Nanobody variants against a Marivivens BON domain protein

A serine on a strand of the target sat at the centre of this site, within reach of all three binding loops of the starting nanobody. The target was a BON domain-containing protein from Marivivens. All structures and effects described here were predicted by computation and assessed at the interface, not measured.

Target sequence: MAQRAWKMMRDGDALVYGRRFPARFDVSAQSSFPMLRRGRLAMQIRQDLWRELQSLRGFSPAIEVRTMDGGVIVRAGGSVDGRFPKSSTADRIQQLLDDPKKRVRWINNARLTEQTET

Starting nanobody: QVQLQESGGGLVQAGGSLRLSCAASGHTDVLNYMGWFRQAPGKEREFVGAISWFFRSTSYADSVKDRFTISRDNAKNTVYLEMNNLKPEDTAVYYCAATWSFRPLGPSASSYVYWGQGTQVTVSS

Folding the sequences together gives this model.
């Protein structure tokens, strides 16, 4: 079977980055961030998420970035074909999202261009 | 590297009010939550309340709900604890704390990474 391309899909206030749609989150964790370029943020986090979970068979990553007043909420995770250690996998994703060195890098790489707000 | 500095502690009569401030500096964009804890002599440090760093969601311990309010100054990286109708049992050292973790939806001090030095609040009867 041909692999599906990575897509960014709009879902209301959210931007969803993944290969399988509708995105299924068999496992996930969340974190918040300042207002950033959502597509850029999703791509940065997806790369690190894939590296973290590359040994997880049947894993298809997905990143959801939802706009809120004051910033964004990220849901990182995805679908897993078959059985897997759900609780420990969720903990690994949360530890990834909580890594302050990675958070600094993701924020810097997704920073909005200079903008004027009224 | 986030630094936190509390201010505004002091002596107040029961029924009175006091406002604490916590100024944050450094890499504050990495934070998810900022909160307040307190420690009375001979007791463990106890959760008072928290605010999400980027949003306005707050949570409070039951013992202070309806009396204490947490807010953030959008311009100054400063979080406030406004304490009303103070009681002698509110006497403690008050600490502000911050974390980059999103998971500590609960009141655990172990989820907080950065801590201020504390400010004394004394409520006389």
């Amino acid at each position: 079977m041909a692999q599906r391309a990575w897509k960014m899909m709009r879902d209301g206030d959210a931007l969803v980055y993944g290969r399988r749609f509708p995105a299924r989150f068999d496992v996930s964790a969340q974190s918040s961030f300042p207002m950033l370029r959502r597509g850029r943020l999703a791509m940065q986090i997806r790369q690190d998420l894939w590296r973290e979970l590359q040994s997880l068979r049947g894993f298809s990553p997905a990143i959801e970035v939802r706009t809120m007043d004051g910033g964004v909420i990220v849901r990182a995770g995805g679908s897993v074909d078959g059985r897997f250690p759900k609780s420990s996998t969720a903990d690994r994703i949360q530890q990834l999202l909580d890594d302050p060195k990675k958070r600094v890098r993701w924020i810097n790489n997704a920073r909005l261009t200079e903008q004027t707000e009224t | 590297q986030v630094q936190l500095q509390e201010s505004g502690g002091g002596l107040v009569q029961a029924g009175g009010s006091l406002r604490l401030s916590c100024a944050a500096s450094g890499h504050t964009d990495v934070l998810n939550y900022m909160g307040w804890f307190r420690q009375a002599p001979g007791k463990e440090r106890e959760f008072v309340g928290a605010i999400s760093w980027f949003f306005r969601s707050t949570s409070y311990a039951d013992s202070v709900k309806d009396r204490f309010t947490i807010s953030r100054d959008n311009a100054k990286n400063t979080v406030y604890l406004e304490m009303n109708n103070l009681k002698p049992e509110d006497t403690a050292v008050y600490y502000c704390a911050a974390t980059w973790s999103f998971r500590p939806l609960g009141p655990s001090a172990s989820s907080y990474v950065y801590w201020g030095q504390g400010t004394q609040v004394t409520v006389s009867s």

Numbering ran sequentially along each chain, not by an antibody scheme. The serine, target Ser32, met binder Asn32 of CDR1, Phe54 and Phe55 of CDR2, and Phe102 of CDR3. Beside the strands lay a helical surface carrying target Asp98, Pro100, Arg103 and Val104.

The first variant was S52R/W100P. Binder Ser52 in CDR2 had no steady contact, while Trp100 in CDR3 rested on target Asp98 and Pro100. Given these mutations, the variant was expected to far surpass the starting design in binding. Binder Pro100 kept the same partners, Arg52 grazed target Ser32 and Ile73, and binder His27 gained contact with target Val104. Proline may have stiffened the loop, though neither mutation was tested alone. This became the current lead.

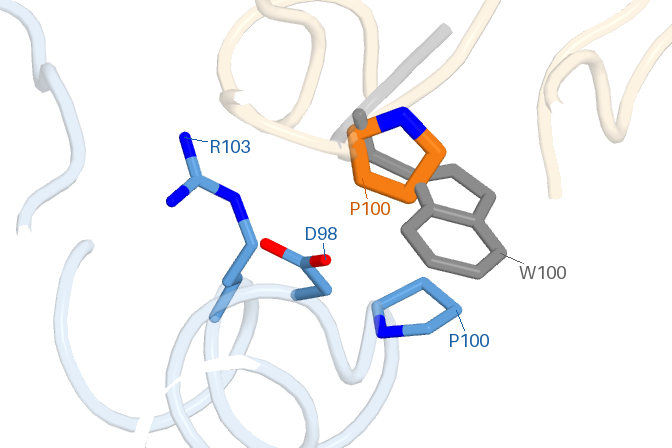
W100P beside target Asp98, Pro100 and Arg103, with the old side chain gray, the new one orange and the target's residues blue. Here and below, any dashes link polar atoms that lie close in one sampled model; the text goes by what most predictions agree on, which may be fewer bonds.

In D29N/F54E, binder Asp29 had touched target Pro34 and Ile107 and formed a salt bridge with Arg111, while binder Phe54 had covered target Ser32, Phe33 and Pro34. The change seemed to hurt predicted binding badly. No reliable pose emerged. Losing the charge pair and placing a carboxylate on a largely nonpolar patch were both plausible causes.

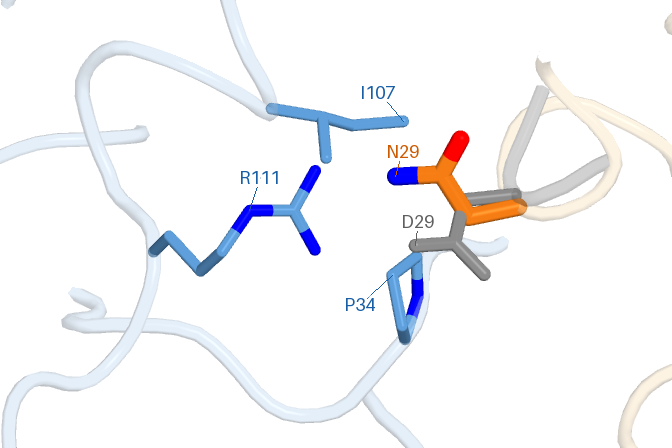
D29N, overlaid on the earlier design's pose, near target Pro34, Ile107 and Arg111.

P100M/F102H altered CDR3. Binder Pro100 had lain against target Asp98 and Pro100, and binder Phe102 against target Gln30, Ser31, Ser32 and Ile73, with a backbone hydrogen bond to Asp98. Modelled binding afterwards was much weaker. The methionine touched target Pro100 and Arg103. The histidine kept target Gln30 and Ser31 and hydrogen-bonded to Ser32. Neither held target Asp98, suggesting that the loop had lost an anchor.

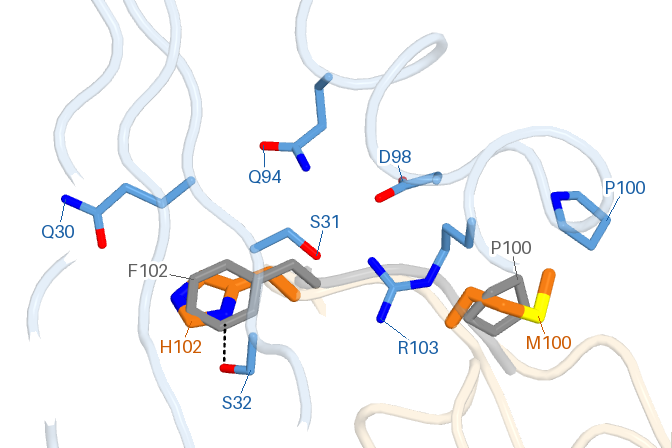
P100M/F102H with target Gln30, Ser32, Asp98, Pro100 and Arg103.

Next came V30G/F55W. Binder Val30 had contacted target Arg103 and Val104, its backbone hydrogen-bonding to the arginine. Binder Phe55 had sat among target Ser32, Met68, Asp69, Gly71 and Ile73. The variant was expected to fall far short of the current lead in binding. It could not be placed with confidence. Glycine may have loosened CDR1, or tryptophan may have been too bulky for the strand surface.

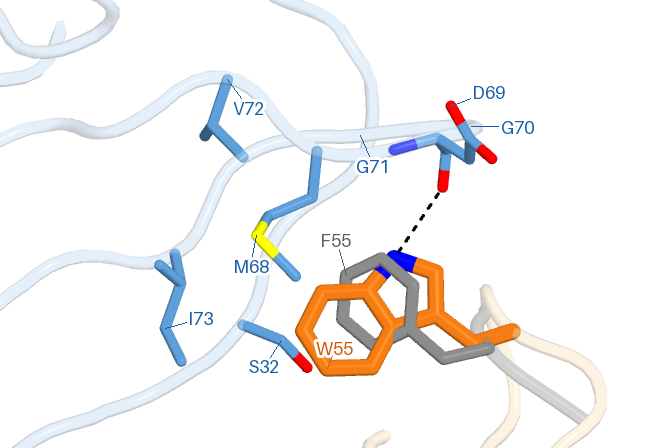
F55W among target Ser32, Met68, Asp69, Gly71 and Ile73.

L31M/P100A replaced binder Leu31, which only brushed target Arg103, and the binder proline resting on target Asp98 and Pro100. The change seemed to hurt computed binding. Methionine remained as peripheral as leucine, and alanine merely skimmed target Asp98, Pro100 and Arg103. The proline ring probably supplied packing and rigidity that a methyl group could not, although its role was not isolated.

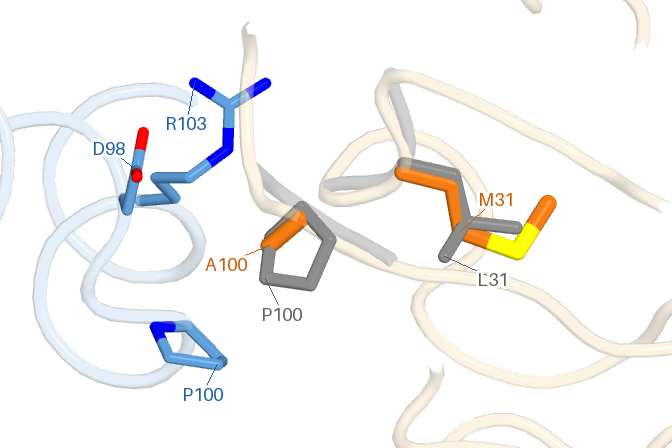
L31M/P100A near target Asp98, Pro100 and Arg103.

F54Y/F102Y added a hydroxyl to two binder rings, the first lying on target Ser32, Phe33 and Pro34, the second on target Gln30, Ser31, Ser32 and Ile73. Predicted binding after these mutations was stronger. Binder Tyr54 kept its partners, and Tyr102 lost target Ile73 but retained the others and the backbone bond to target Asp98. Tyrosine may suit these partly polar surfaces, but the contacts did not explain the gain. Both mutations were carried forward.

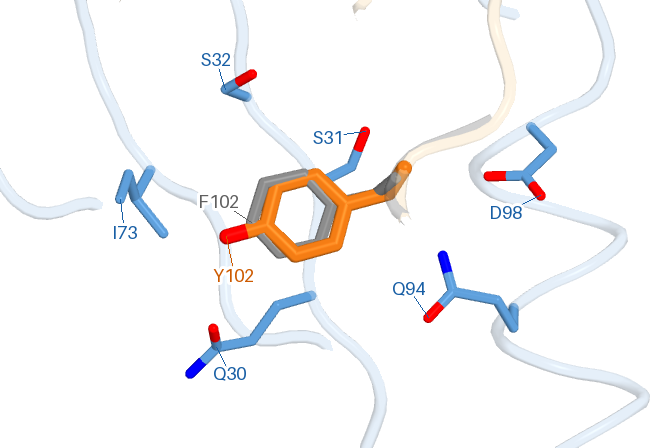
F102Y beside target Gln30, Ser31, Ser32, Ile73 and Asp98.

Y54N/F55L exchanged both of the neighbouring CDR2 rings. Binder Tyr54 had covered target Ser32 through Pro34, and binder Phe55 had touched target Ser32, Met68, Asp69 and Ile73. Given this pair, the variant was expected to bind less well than the current lead. Asparagine kept the tyrosine's partners and hydrogen-bonded to target Ser32, while leucine reached only target Ile73. The new bond apparently did not repay the lost aromatic surface.

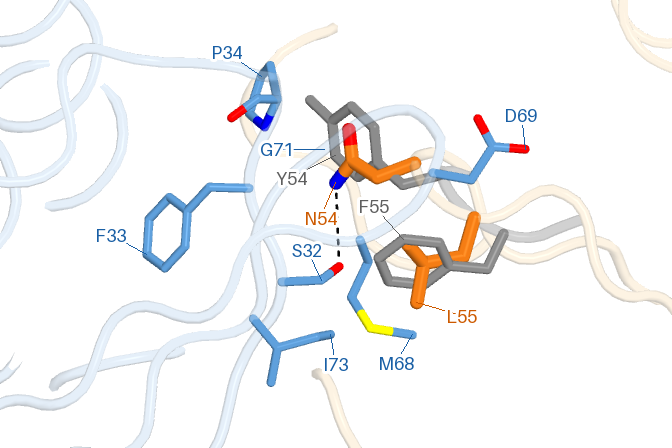
Y54N/F55L with target Ser32, Phe33, Pro34, Met68 and Ile73.

Y54H/Y102R replaced the binder tyrosines lying over target Ser32 through Pro34 and Gln30 through Ser32, respectively. In the prediction, the change seemed to hurt greatly. Histidine kept the same partners, while the new arginine lost target Ser32 but retained the backbone bond to target Asp98. The binder's own Arg103 gained a salt bridge to target Asp91 and contact with Gln94. More polar side chains may have packed less well, though the contacts hardly explained so large a drop.

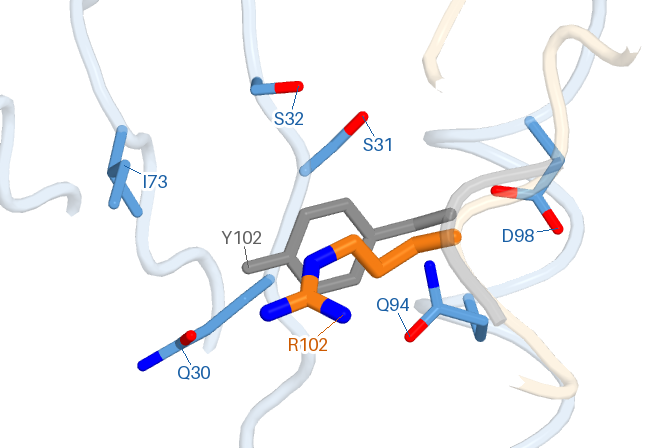
Y102R beside target Gln30, Ser31, Ser32, Gln94 and Asp98.

N32D/Y54H paired the same CDR2 histidine with a mutation of binder Asn32, which had hydrogen-bonded to target Ser31 and Ser32. Computed binding was weaker. The aspartate still bonded to target Ser32 but not Ser31, the histidine kept the tyrosine's contacts, and binder Tyr102 slipped off target Ser32. An amide can donate hydrogen bonds where a carboxylate cannot, which may have contributed.

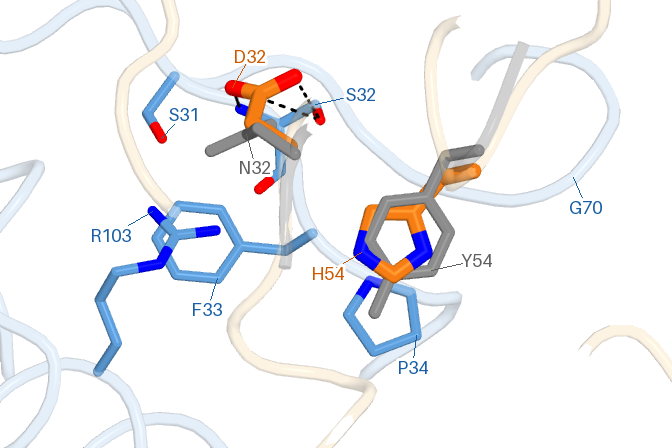
N32D/Y54H with target Ser31, Ser32, Phe33 and Pro34.

V30D/F55M changed the binder valine on target Arg103 and Val104 and the phenylalanine on target Ser32, Met68, Asp69 and Ile73. The variant was expected to trail the current lead in binding by a wide margin. Its pose was uncertain. A charge next to target Val104 could have been costly, as could trading a rigid ring for a flexible chain.

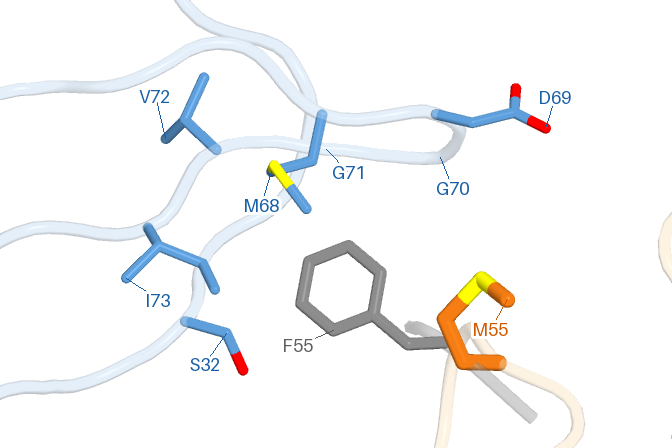
F55M, overlaid on the earlier design's pose, near target Ser32, Met68, Asp69 and Ile73.

In L31P/Y54W, binder Leu31 had scarcely reached target Arg103, and binder Tyr54 had lain across target Ser32 through Pro34. The change seemed very harmful to modelled binding. No dependable arrangement of the complex was found. Proline might have distorted CDR1 between residues that hydrogen-bonded to the target, or tryptophan might have crowded its patch.

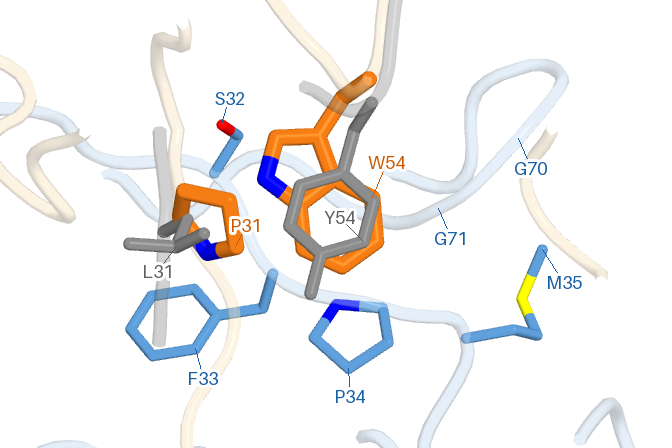
L31P/Y54W, overlaid on the earlier design's pose, near target Ser32, Phe33 and Pro34.

Y54L/F55K returned to the binder rings that together spanned target Ser32 through Pro34, Met68, Asp69 and Ile73. Binding after these mutations was predicted to be weaker. Leucine touched only target Phe33 and lysine only target Met68. Binder Asn32 lost its bond to the backbone of target Ser32, although binder Tyr102 regained target Ile73. Thinner coverage of the strands was the likely cost.

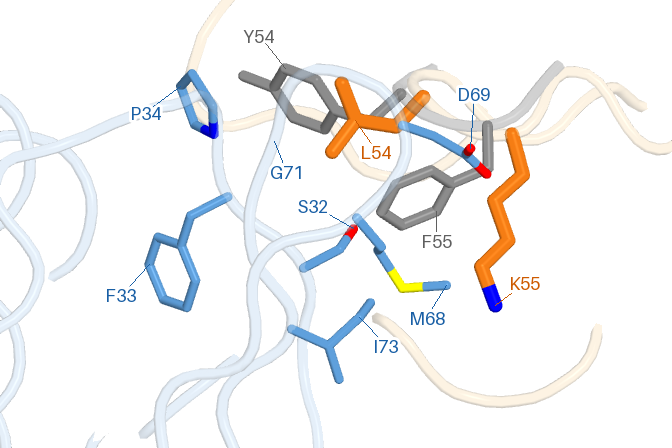
Y54L/F55K with target Ser32, Phe33, Pro34, Met68 and Ile73.

V30I/L105N changed binder Val30, seated on target Arg103 and Val104, and binder Leu105 in CDR3, which had no steady contact. Given these mutations, the variant was expected to surpass the current lead in binding. Isoleucine kept the valine's contacts and also reached target Pro100, while asparagine found no steady partner. Binder Arg103 gained a salt bridge to target Asp98, and binder Tyr102 lost target Ser32. The extra methyl plausibly filled space against the helix, but an indirect effect of L105N remained possible. Both mutations were kept.

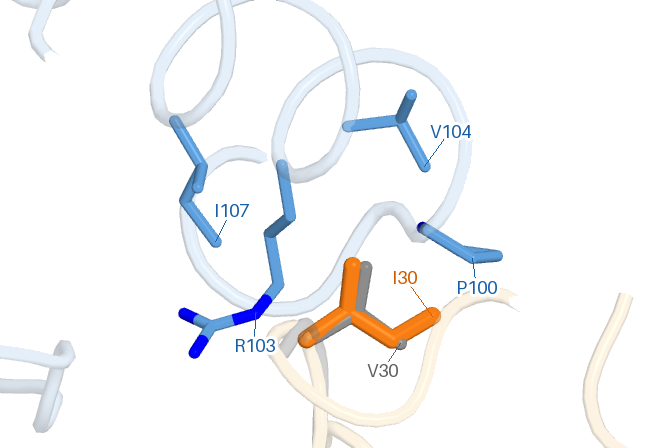
V30I against target Pro100, Arg103, Val104 and Ile107.

I30H/Y114F replaced that isoleucine, on target Pro100, Arg103 and Val104, and binder Tyr114 in CDR3, which grazed target Pro100. The change seemed to hurt predicted binding severely. Histidine kept target Val104 and the backbone bond to target Arg103 but lost the other packing, and phenylalanine made no steady contact. Binder His27 left target Val104, and binder Asn32 and Arg52 lost hydrogen bonding to target Ser32, in the asparagine's case to its backbone. Binder Tyr102 and Arg103 picked up target Ser32 and Gln94, respectively. A flat, polar ring may have fitted the helix poorly and shifted CDR1.

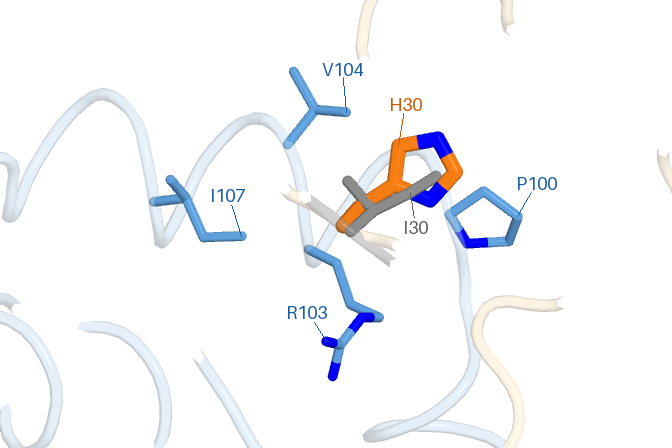
I30H against target Pro100, Arg103, Val104 and Ile107.

In F55L/Y102F, binder Phe55 had contacted target Ser32, Met68 through Gly71, and Ile73. Binder Tyr102 had rested on target Gln30 and Ser31, hydrogen-bonding to Gln30. Modelled binding afterwards was about the same, and the current lead stayed. Leucine held only target Met68 and Ile73, and binder Arg52 lost its bond to target Ser32. Binder Phe102 lost the bond to target Gln30, but its backbone bonded to target Gln94 as well as Asp98. Either both mutations were tolerated or their effects cancelled.

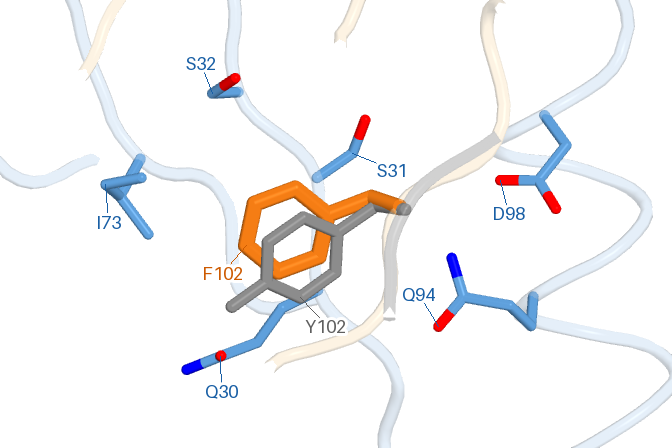
Y102F beside target Gln30, Ser31, Gln94 and Asp98.

R52Y/F55Y replaced binder Arg52, hydrogen-bonded to target Ser32, and binder Phe55, spread over target Ser32, Met68 through Gly71, and Ile73. The variant was expected to fall short of the current lead in binding. Binder Tyr52 had no steady contact, Tyr55 touched only target Met68, and binder Pro100 lost target Asp98. The missing arginine bond, or a hydroxyl that displaced the ring at binder position 55, could have been responsible.

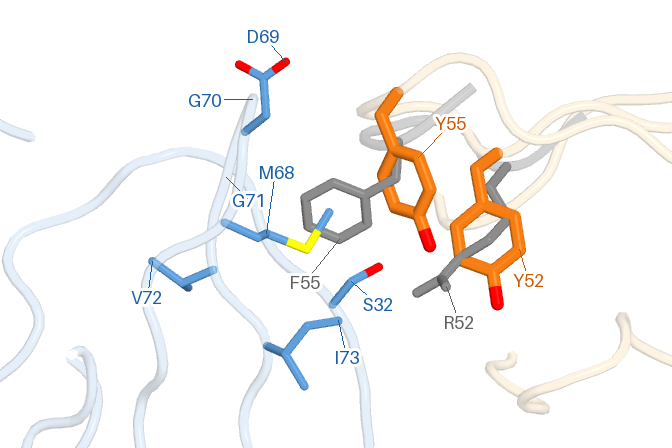
R52Y/F55Y near target Ser32, Met68, Asp69 and Ile73.

The best design overall carried V30I/S52R/F54Y/W100P/F102Y/L105N. It was predicted to bind far better than the starting nanobody, with a confidently modelled interface.

Final sequence: QVQLQESGGGLVQAGGSLRLSCAASGHTDILNYMGWFRQAPGKEREFVGAIRWYFRSTSYADSVKDRFTISRDNAKNTVYLEMNNLKPEDTAVYYCAATPSYRPNGPSASSYVYWGQGTQVTVSS

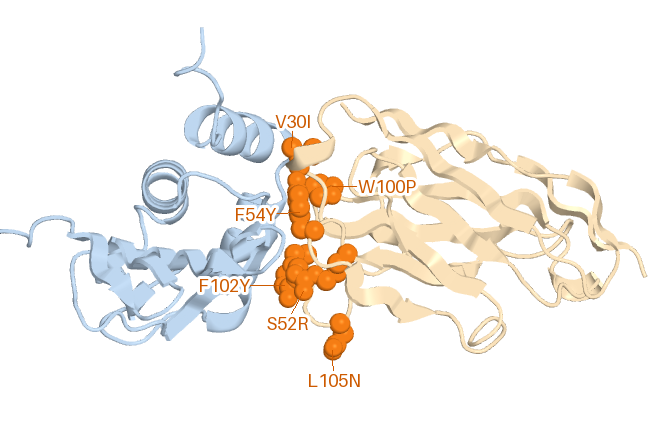
The whole final complex, with the target pale blue, the binder pale orange and the side chains that differ from the start as orange spheres.

On the target's strands, the predictions favored aromatic packing around a hydrogen-bonded centre. Binder Asn32 and Arg52 bonded to target Ser32, flanked by binder position 54 over target Phe33 and Pro34 and binder position 102 over target Gln30 and Ser31. Tyrosine or phenylalanine did best at both. Binder position 55 suited a hydrophobic side chain spanning target Met68 and Ile73, with phenylalanine retained and leucine tolerated in one pairing.

On the helical side, the predictions favored a branched hydrophobic residue at binder position 30 and proline at 100. Binder Asp29 paired with target Arg111, while binder Ser101, Arg103 and the backbone at 102 held target Asp98. They disfavored variants with glycine, aspartate or histidine at binder position 30, histidine or arginine at 102, tryptophan or charged residues at 54 or 55, proline at 31, or a replacement of Asp29 or Asn32. Because every variant changed two positions, these preferences for single residues remained inferences.